The starting design is a 72-residue minibinder that lies across its target, a beta-lactamase hydrolase domain-containing protein from Algihabitans, using a helix, a pair of strands and an acidic loop. All structures and binding outcomes here come from computer prediction, and none has been measured in an experiment.

Target sequence: MNDRPSSPSESSPRTAWLRRLGGWTVARLSNLHWVDERLARSAQLYGRHTALILELYGFRTVINLRGENPEAGWYSAEAEACRALGVVFLDVPINSRRIPRRAELQALLQAFDALEAPALIKCAGGADRTGLACFLYLIDREGPERFAAAQRHLTAWPYLHIPKLQQRWLRLFLVYWQSHRGPEMPLRRWLDEIYDPQDFADWLNAQGKRGTYRNV

Starting binder sequence: MTIDELIELAKKKLEAAKKGEIVEIIIVKNGQIIALMGLEADDDGEDEPDWEKLKLRLKITTKDVEKEFFEN

The binder's second helix rests on a largely hydrophobic stretch of the target that includes Leu21, Trp24 and Leu29, and it also reaches the target's Trp157 and Leu160. On the strands, binder Leu36 sits against target Val26 and His49, while binder Glu24 forms a salt bridge with target Arg48. The acidic loop meets the target's Tyr46, Trp74, Arg66 and Arg129. Each edit is made to the binder and compared with the working design, meaning the best one so far.

With Glu40 to Arg, predicted affinity falls far below that of the starting design. The loop glutamate lies against the target's Tyr46, Gly73 and Trp74 and hydrogen bonds to the backbone of the latter two. With arginine there is no reliable placement of the binder, so there are no new contacts to inspect. A longer, positive side chain plausibly cannot replace a carboxylate tucked against backbone. Glu40 stays.

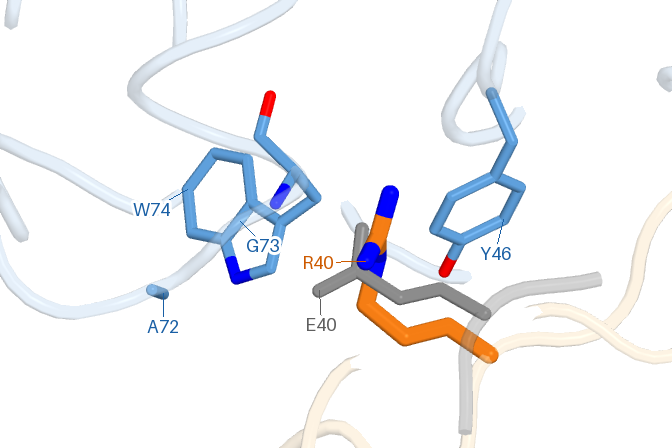
Glu40 to Arg, with the old side chain in gray, the new one in orange, and target Tyr46, Ala72, Gly73 and Trp74 in blue. The close-ups each come from a single predicted structure, whose polar contacts are dashed; the text goes by what most predictions agree on, which may be fewer bonds.

For Ile22 to Val, the affinity prediction is an improvement over the working design. This loop isoleucine touches target Tyr46 and Gly47, whereas valine, one carbon smaller, touches Tyr46 and Trp74. The whole binder shifts, and its Gly20 gains a backbone hydrogen bond with target Gly73, while its Glu24 loses hold of target Arg48 and His49. The smaller side chain may let the loop settle more comfortably by the aromatic rings. Val22 is carried forward.

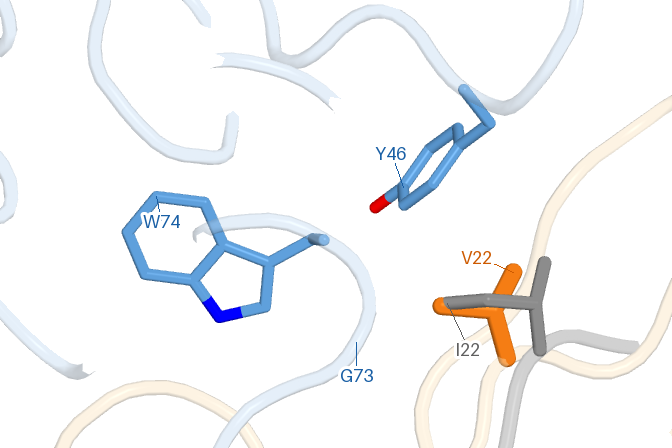
Ile22 to Val near target Tyr46, Gly73 and Trp74, with the old binder laid onto the new pose.

The Pro49 to Ile variant is predicted to bind more strongly. Neither residue makes a lasting contact with the target from this loop position. Elsewhere, binder Glu24 recovers its bonds to target Arg48 and His49, and binder Leu36 meets target Val26, while the recently gained contacts of binder Gly20 and Val22 with target Gly73 and Trp74 disappear. Proline restricts the backbone, so removing it may help indirectly by letting the loop take a different shape. Ile49 joins the working design.

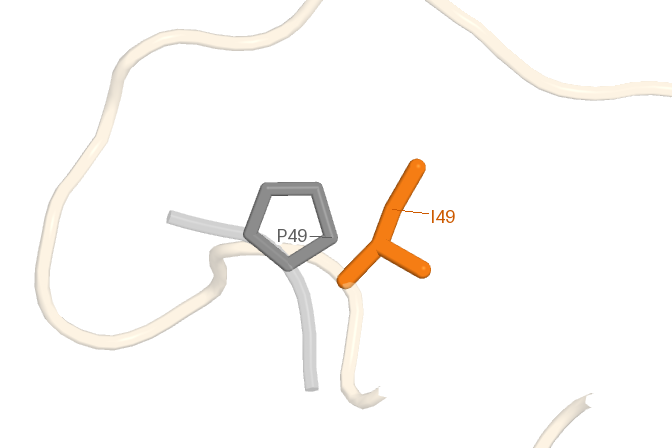
Pro49 to Ile, with no target residue close enough to be drawn.

After Phe69 to Trp, modelled affinity holds at about the working design's level. Near the end of the second helix, phenylalanine rests on target Leu21 and Trp24. The larger tryptophan keeps Leu21 but trades Trp24 for Trp17. This hydrophobic patch seems to accept either ring without rewarding the extra size, and Phe69 remains.

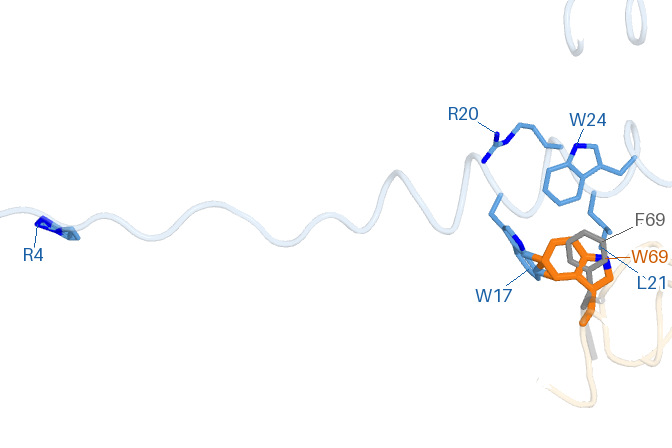
Phe69 to Trp among target Arg4, Trp17, Arg20, Leu21 and Trp24.

For Glu24 to Ser, the prediction is a decline in affinity. From the first strand, glutamate makes a salt bridge with target Arg48 and a hydrogen bond to His49. Serine, short and uncharged, keeps no regular contact with either. Binder Glu46 picks up interactions elsewhere, including a salt bridge with target Arg129, but these apparently do not make up for the lost reach and charge. The edit is dropped.

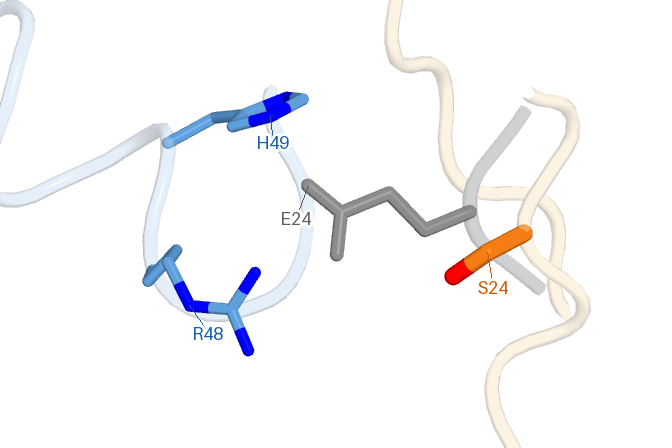
Glu24 to Ser beside target Arg48 and His49.

The Leu36 to Ile variant is expected to bind about as strongly as the working design. On the second strand, leucine touches target Val26 and His49, and its isomer keeps only Val26. Over in the acidic loop, binder Asp43 takes over from Asp42 in pairing with target Arg66. These small changes seem to balance out, and Leu36 is kept.

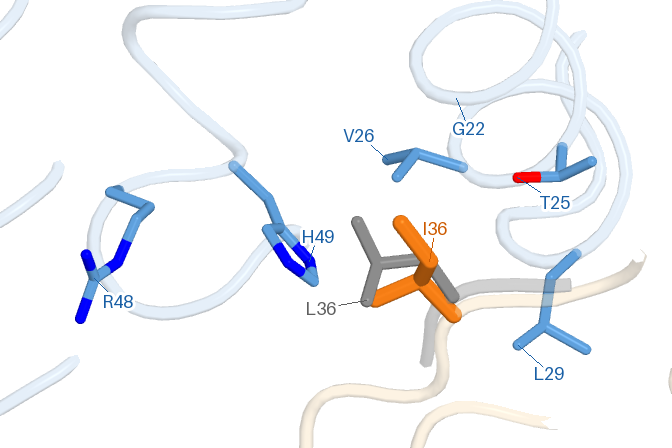
Leu36 to Ile, surrounded by target Gly22, Thr25, Val26, Leu29, Arg48 and His49.

With Glu46 to Leu, predicted affinity is diminished. In the working design, this loop glutamate hydrogen bonds to target Asn95, forms a salt bridge with Arg214 and makes a backbone hydrogen bond with Arg97. Leucine holds on to none of them. A hydrocarbon side chain can neither accept hydrogen bonds nor offset a charge, which likely makes it a poor partner for this polar corner. Glu46 stays.

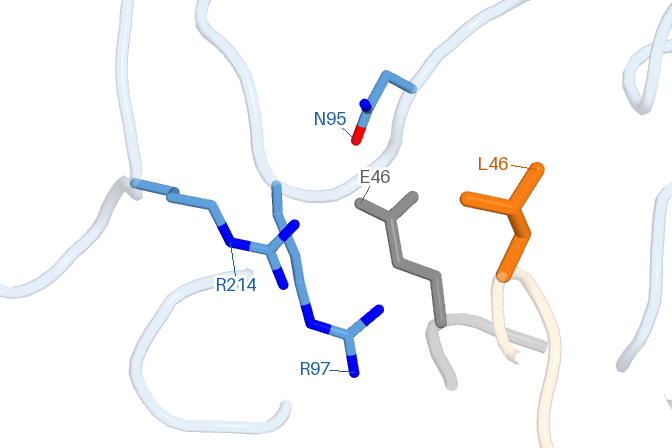
Glu46 to Leu near target Asn95, Arg97 and Arg214.

For Ile33 to Val, the computed affinity shows no real departure from the working design. Both side chains only graze target Leu21 from the second strand. With so little contact at stake, one carbon fewer probably makes little difference. The working design keeps Ile33.

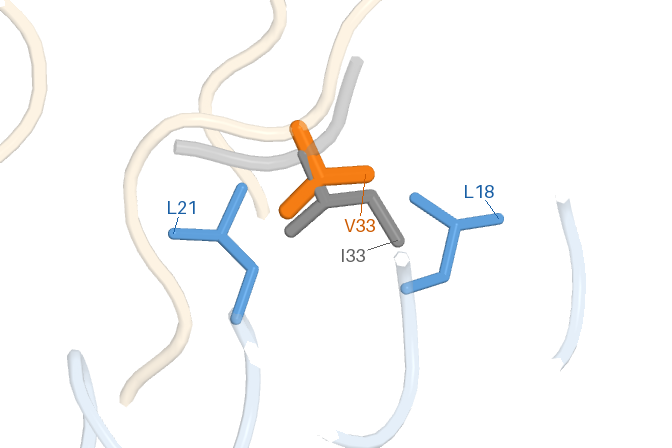
Ile33 to Val beside target Leu18 and Leu21.

The Glu24 to Ile variant is predicted to bind far less strongly. Glutamate's bonds to target Arg48 and His49 need a polar side chain, and with isoleucine the binder has no dependable pose at all. Serine also gives up those bonds but costs less, so putting a bulky, nonpolar group next to the arginine may carry a further penalty. The edit is set aside.

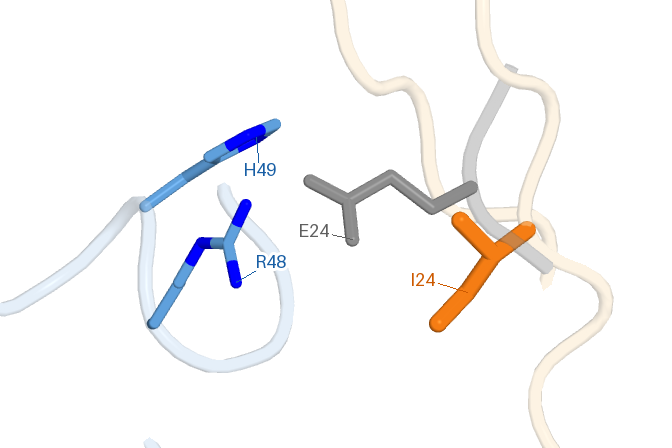
Glu24 to Ile next to target Arg48 and His49.

With Met37 to Gly, modelled affinity rises above that of the working design. The second-strand methionine leans on target Leu29, while glycine, having no side chain, only brushes Leu29 and His49. In the acidic loop, binder Asp42 now meets target Ala72 and hydrogen bonds to the Gly73 backbone, and binder Asp43 bonds to target Tyr46. Some contacts go, including binder Glu24's bond to target His49 and binder Asp42's salt bridge with target Arg66. Removing bulk, or freeing the backbone, may let the binder seat itself better overall. Gly37 is carried forward.

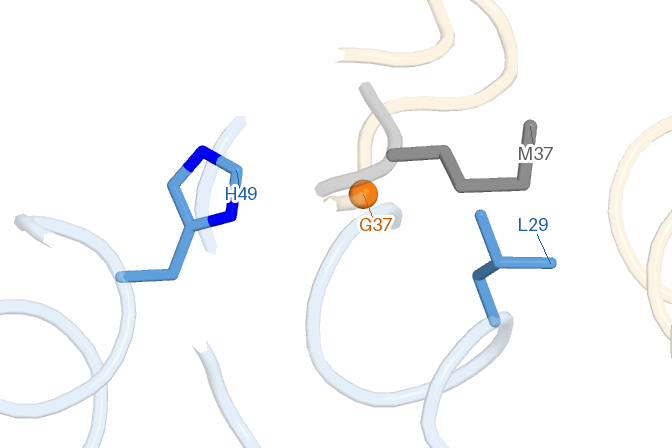
Met37 to Gly near target Leu29 and His49.

For Leu36 to Ile, now made beside Gly37, the prediction is a drop in affinity. Isoleucine keeps leucine's contacts with target Val26 and His49 and adds Thr25, so the contacts do not explain the result. The same edit is about neutral when position 37 is methionine, which suggests that its effect depends on its neighbor. Leu36 stays.

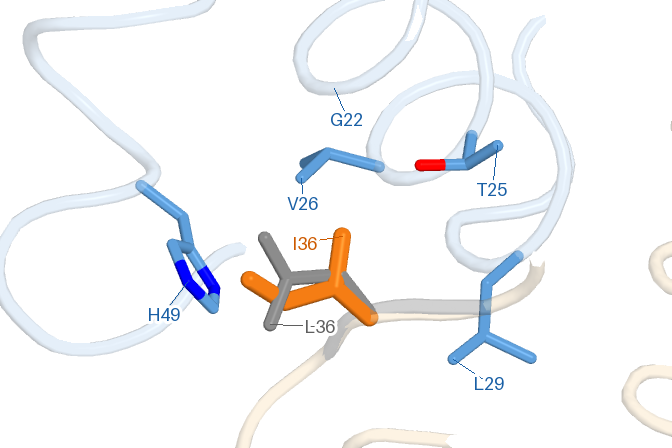
Leu36 to Ile among target Gly22, Thr25, Val26, Leu29 and His49.

The Glu24 to Asp variant is expected to bind much less strongly. Aspartate preserves both the negative charge and the salt bridge with target Arg48. However, binder Leu36 loses target Val26, and binder Asp42 loses target Ala72 and Gly73. One reading is that the shorter side chain reaches the arginine only by pulling other parts out of place. Together with the serine and isoleucine results, this suggests that length matters here as well as charge. Glu24 is retained.

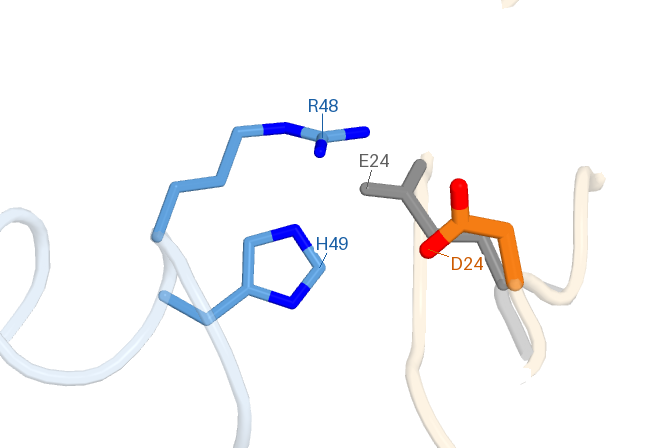
Glu24 to Asp beside target Arg48 and His49.

After Glu68 to Ile, predicted affinity is greatly diminished. Late in the second helix, glutamate lies against target Trp24, and isoleucine has no persistent target contact. Binder Leu36, Asp42 and Asp43 also lose contacts well away from the edit. A tryptophan might seem to invite a hydrophobic partner, but glutamate's longer, flexible chain may reach the ring more easily, and it generally suits a helix better. The edit is not kept.

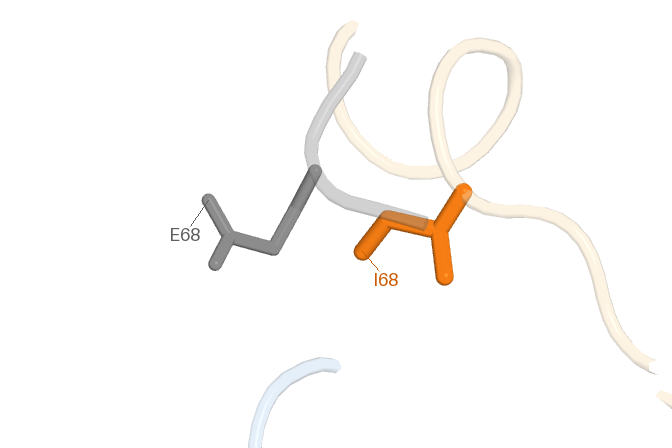
Glu68 to Ile, with the old binder laid onto the new pose and no target residue close enough to be drawn.

For Leu39 to Phe, the prediction is a steep decline in affinity. At the end of the second strand, leucine only skims target Tyr46, whereas phenylalanine presses against it. Meanwhile, binder Asp43 loses its hydrogen bond to that tyrosine, and binder Asp42 exchanges target Ala72 and Gly73 for Arg66. The added ring may crowd a spot that the acidic loop already uses well. Leu39 remains.

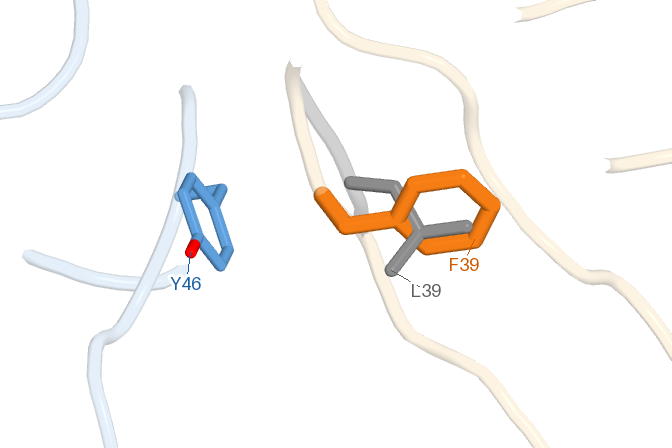
Leu39 to Phe next to target Tyr46.

The Val65 to Leu variant is modelled as binding less strongly. Valine touches target Thr25 from the second helix, and leucine reaches both Thr25 and Trp24. No contact is lost to account for the decline, though the larger side chain may fit awkwardly between the two helices. The working design keeps Val65.

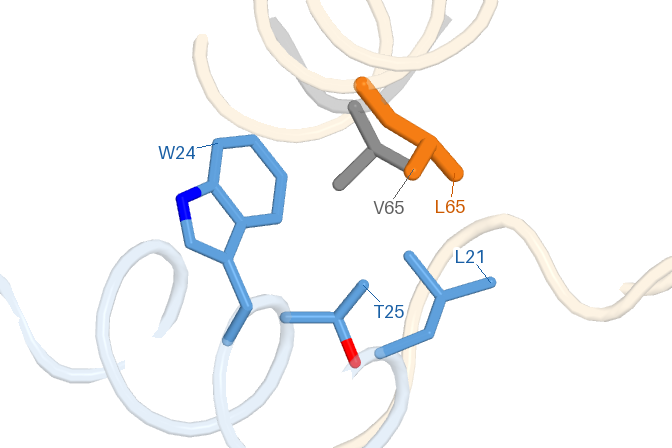
Val65 to Leu near target Leu21, Trp24 and Thr25.

With Asp43 to Phe, computed affinity falls far short of the working design's. The loop aspartate sits against target Tyr46, hydrogen bonds to it and forms a salt bridge with Arg66. Phenylalanine finds no stable contact, and binder Asp42 also lets go of target Ala72 and Gly73. The small carboxylate appears to anchor this part of the loop in a way that a large, neutral ring cannot. Asp43 stays.

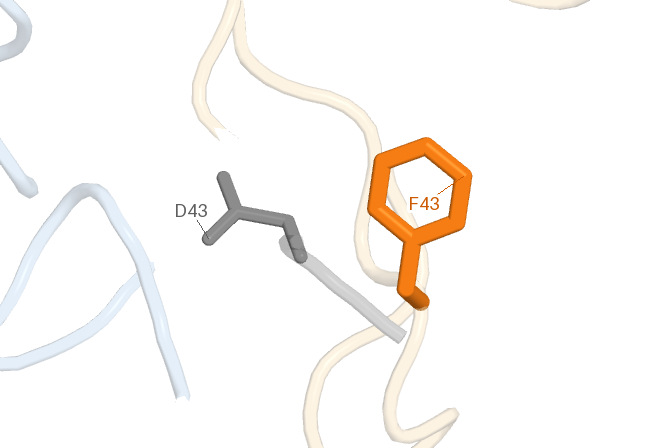
Asp43 to Phe, with the old binder laid onto the new pose and no target residue close enough to be drawn.

For Thr61 to Ala, the affinity prediction is essentially unchanged. In the second helix, threonine nestles against target Arg28 and Leu29 and hydrogen bonds to their backbone. Alanine still touches both but has no hydroxyl to make those bonds. They may add little, or alanine's preference for helices may offset their loss. Thr61 is kept.

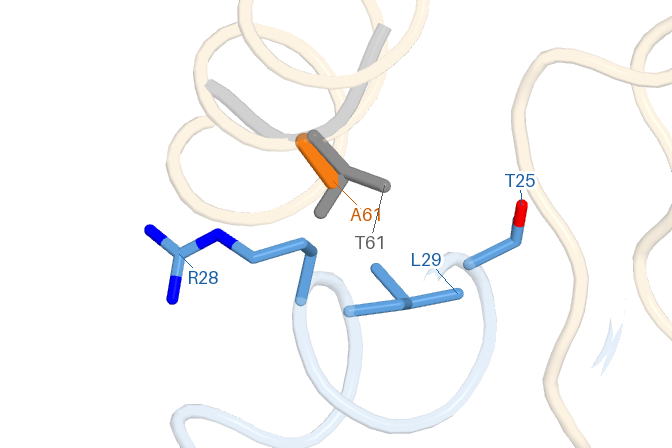
Thr61 to Ala beside target Thr25, Arg28 and Leu29.

The best design overall combines Ile22 to Val, Pro49 to Ile and Met37 to Gly. It is predicted to bind far better than the starting design, and its interface is modelled with confidence.

Final binder sequence: MTIDELIELAKKKLEAAKKGEVVEIIIVKNGQIIALGGLEADDDGEDEIDWEKLKLRLKITTKDVEKEFFEN

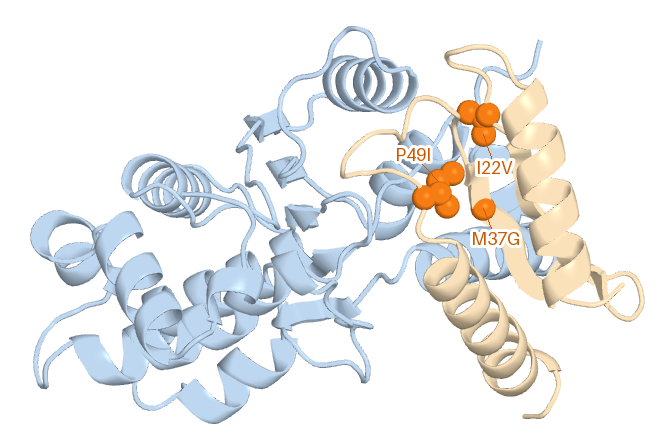
The whole final complex, with the target in pale blue, the binder in pale orange and the side chains that differ from the start as orange spheres.

Against this target, the predictions favor acidic side chains placed precisely along its polar, arginine-rich surface. Binder Glu24 pairs with target Arg48, Glu40 lies by target Tyr46 and Trp74, Asp43 engages target Tyr46 and Arg66, and Glu46 meets target Asn95, Arg97 and Arg214. Every replacement tried at these positions lowers predicted affinity, even aspartate for Glu24. Binder Asp42, Asp47 and Asp50 extend this network, though they are untested by edits.

The target's hydrophobic surface is covered mainly by the binder's second helix, with Leu58 on target Leu29, Leu56 and Ile60 on target Leu160, and an aromatic ring at position 69 by target Trp17 and Leu21. The predictions prefer valine to leucine at binder position 65 and glutamate to isoleucine at 68, while accepting threonine or alanine at 61. On the second strand, leucine is the safer choice at 36.

The predicted gains come from smaller residues at binder positions 22 and 37 and from isoleucine in place of proline at 49, all of which seem to adjust how the binder sits. What the predictions advise against is trading a well-placed carboxylate for a hydrophobic or positive group, or adding bulk at positions 39 and 65 merely to touch more of the target.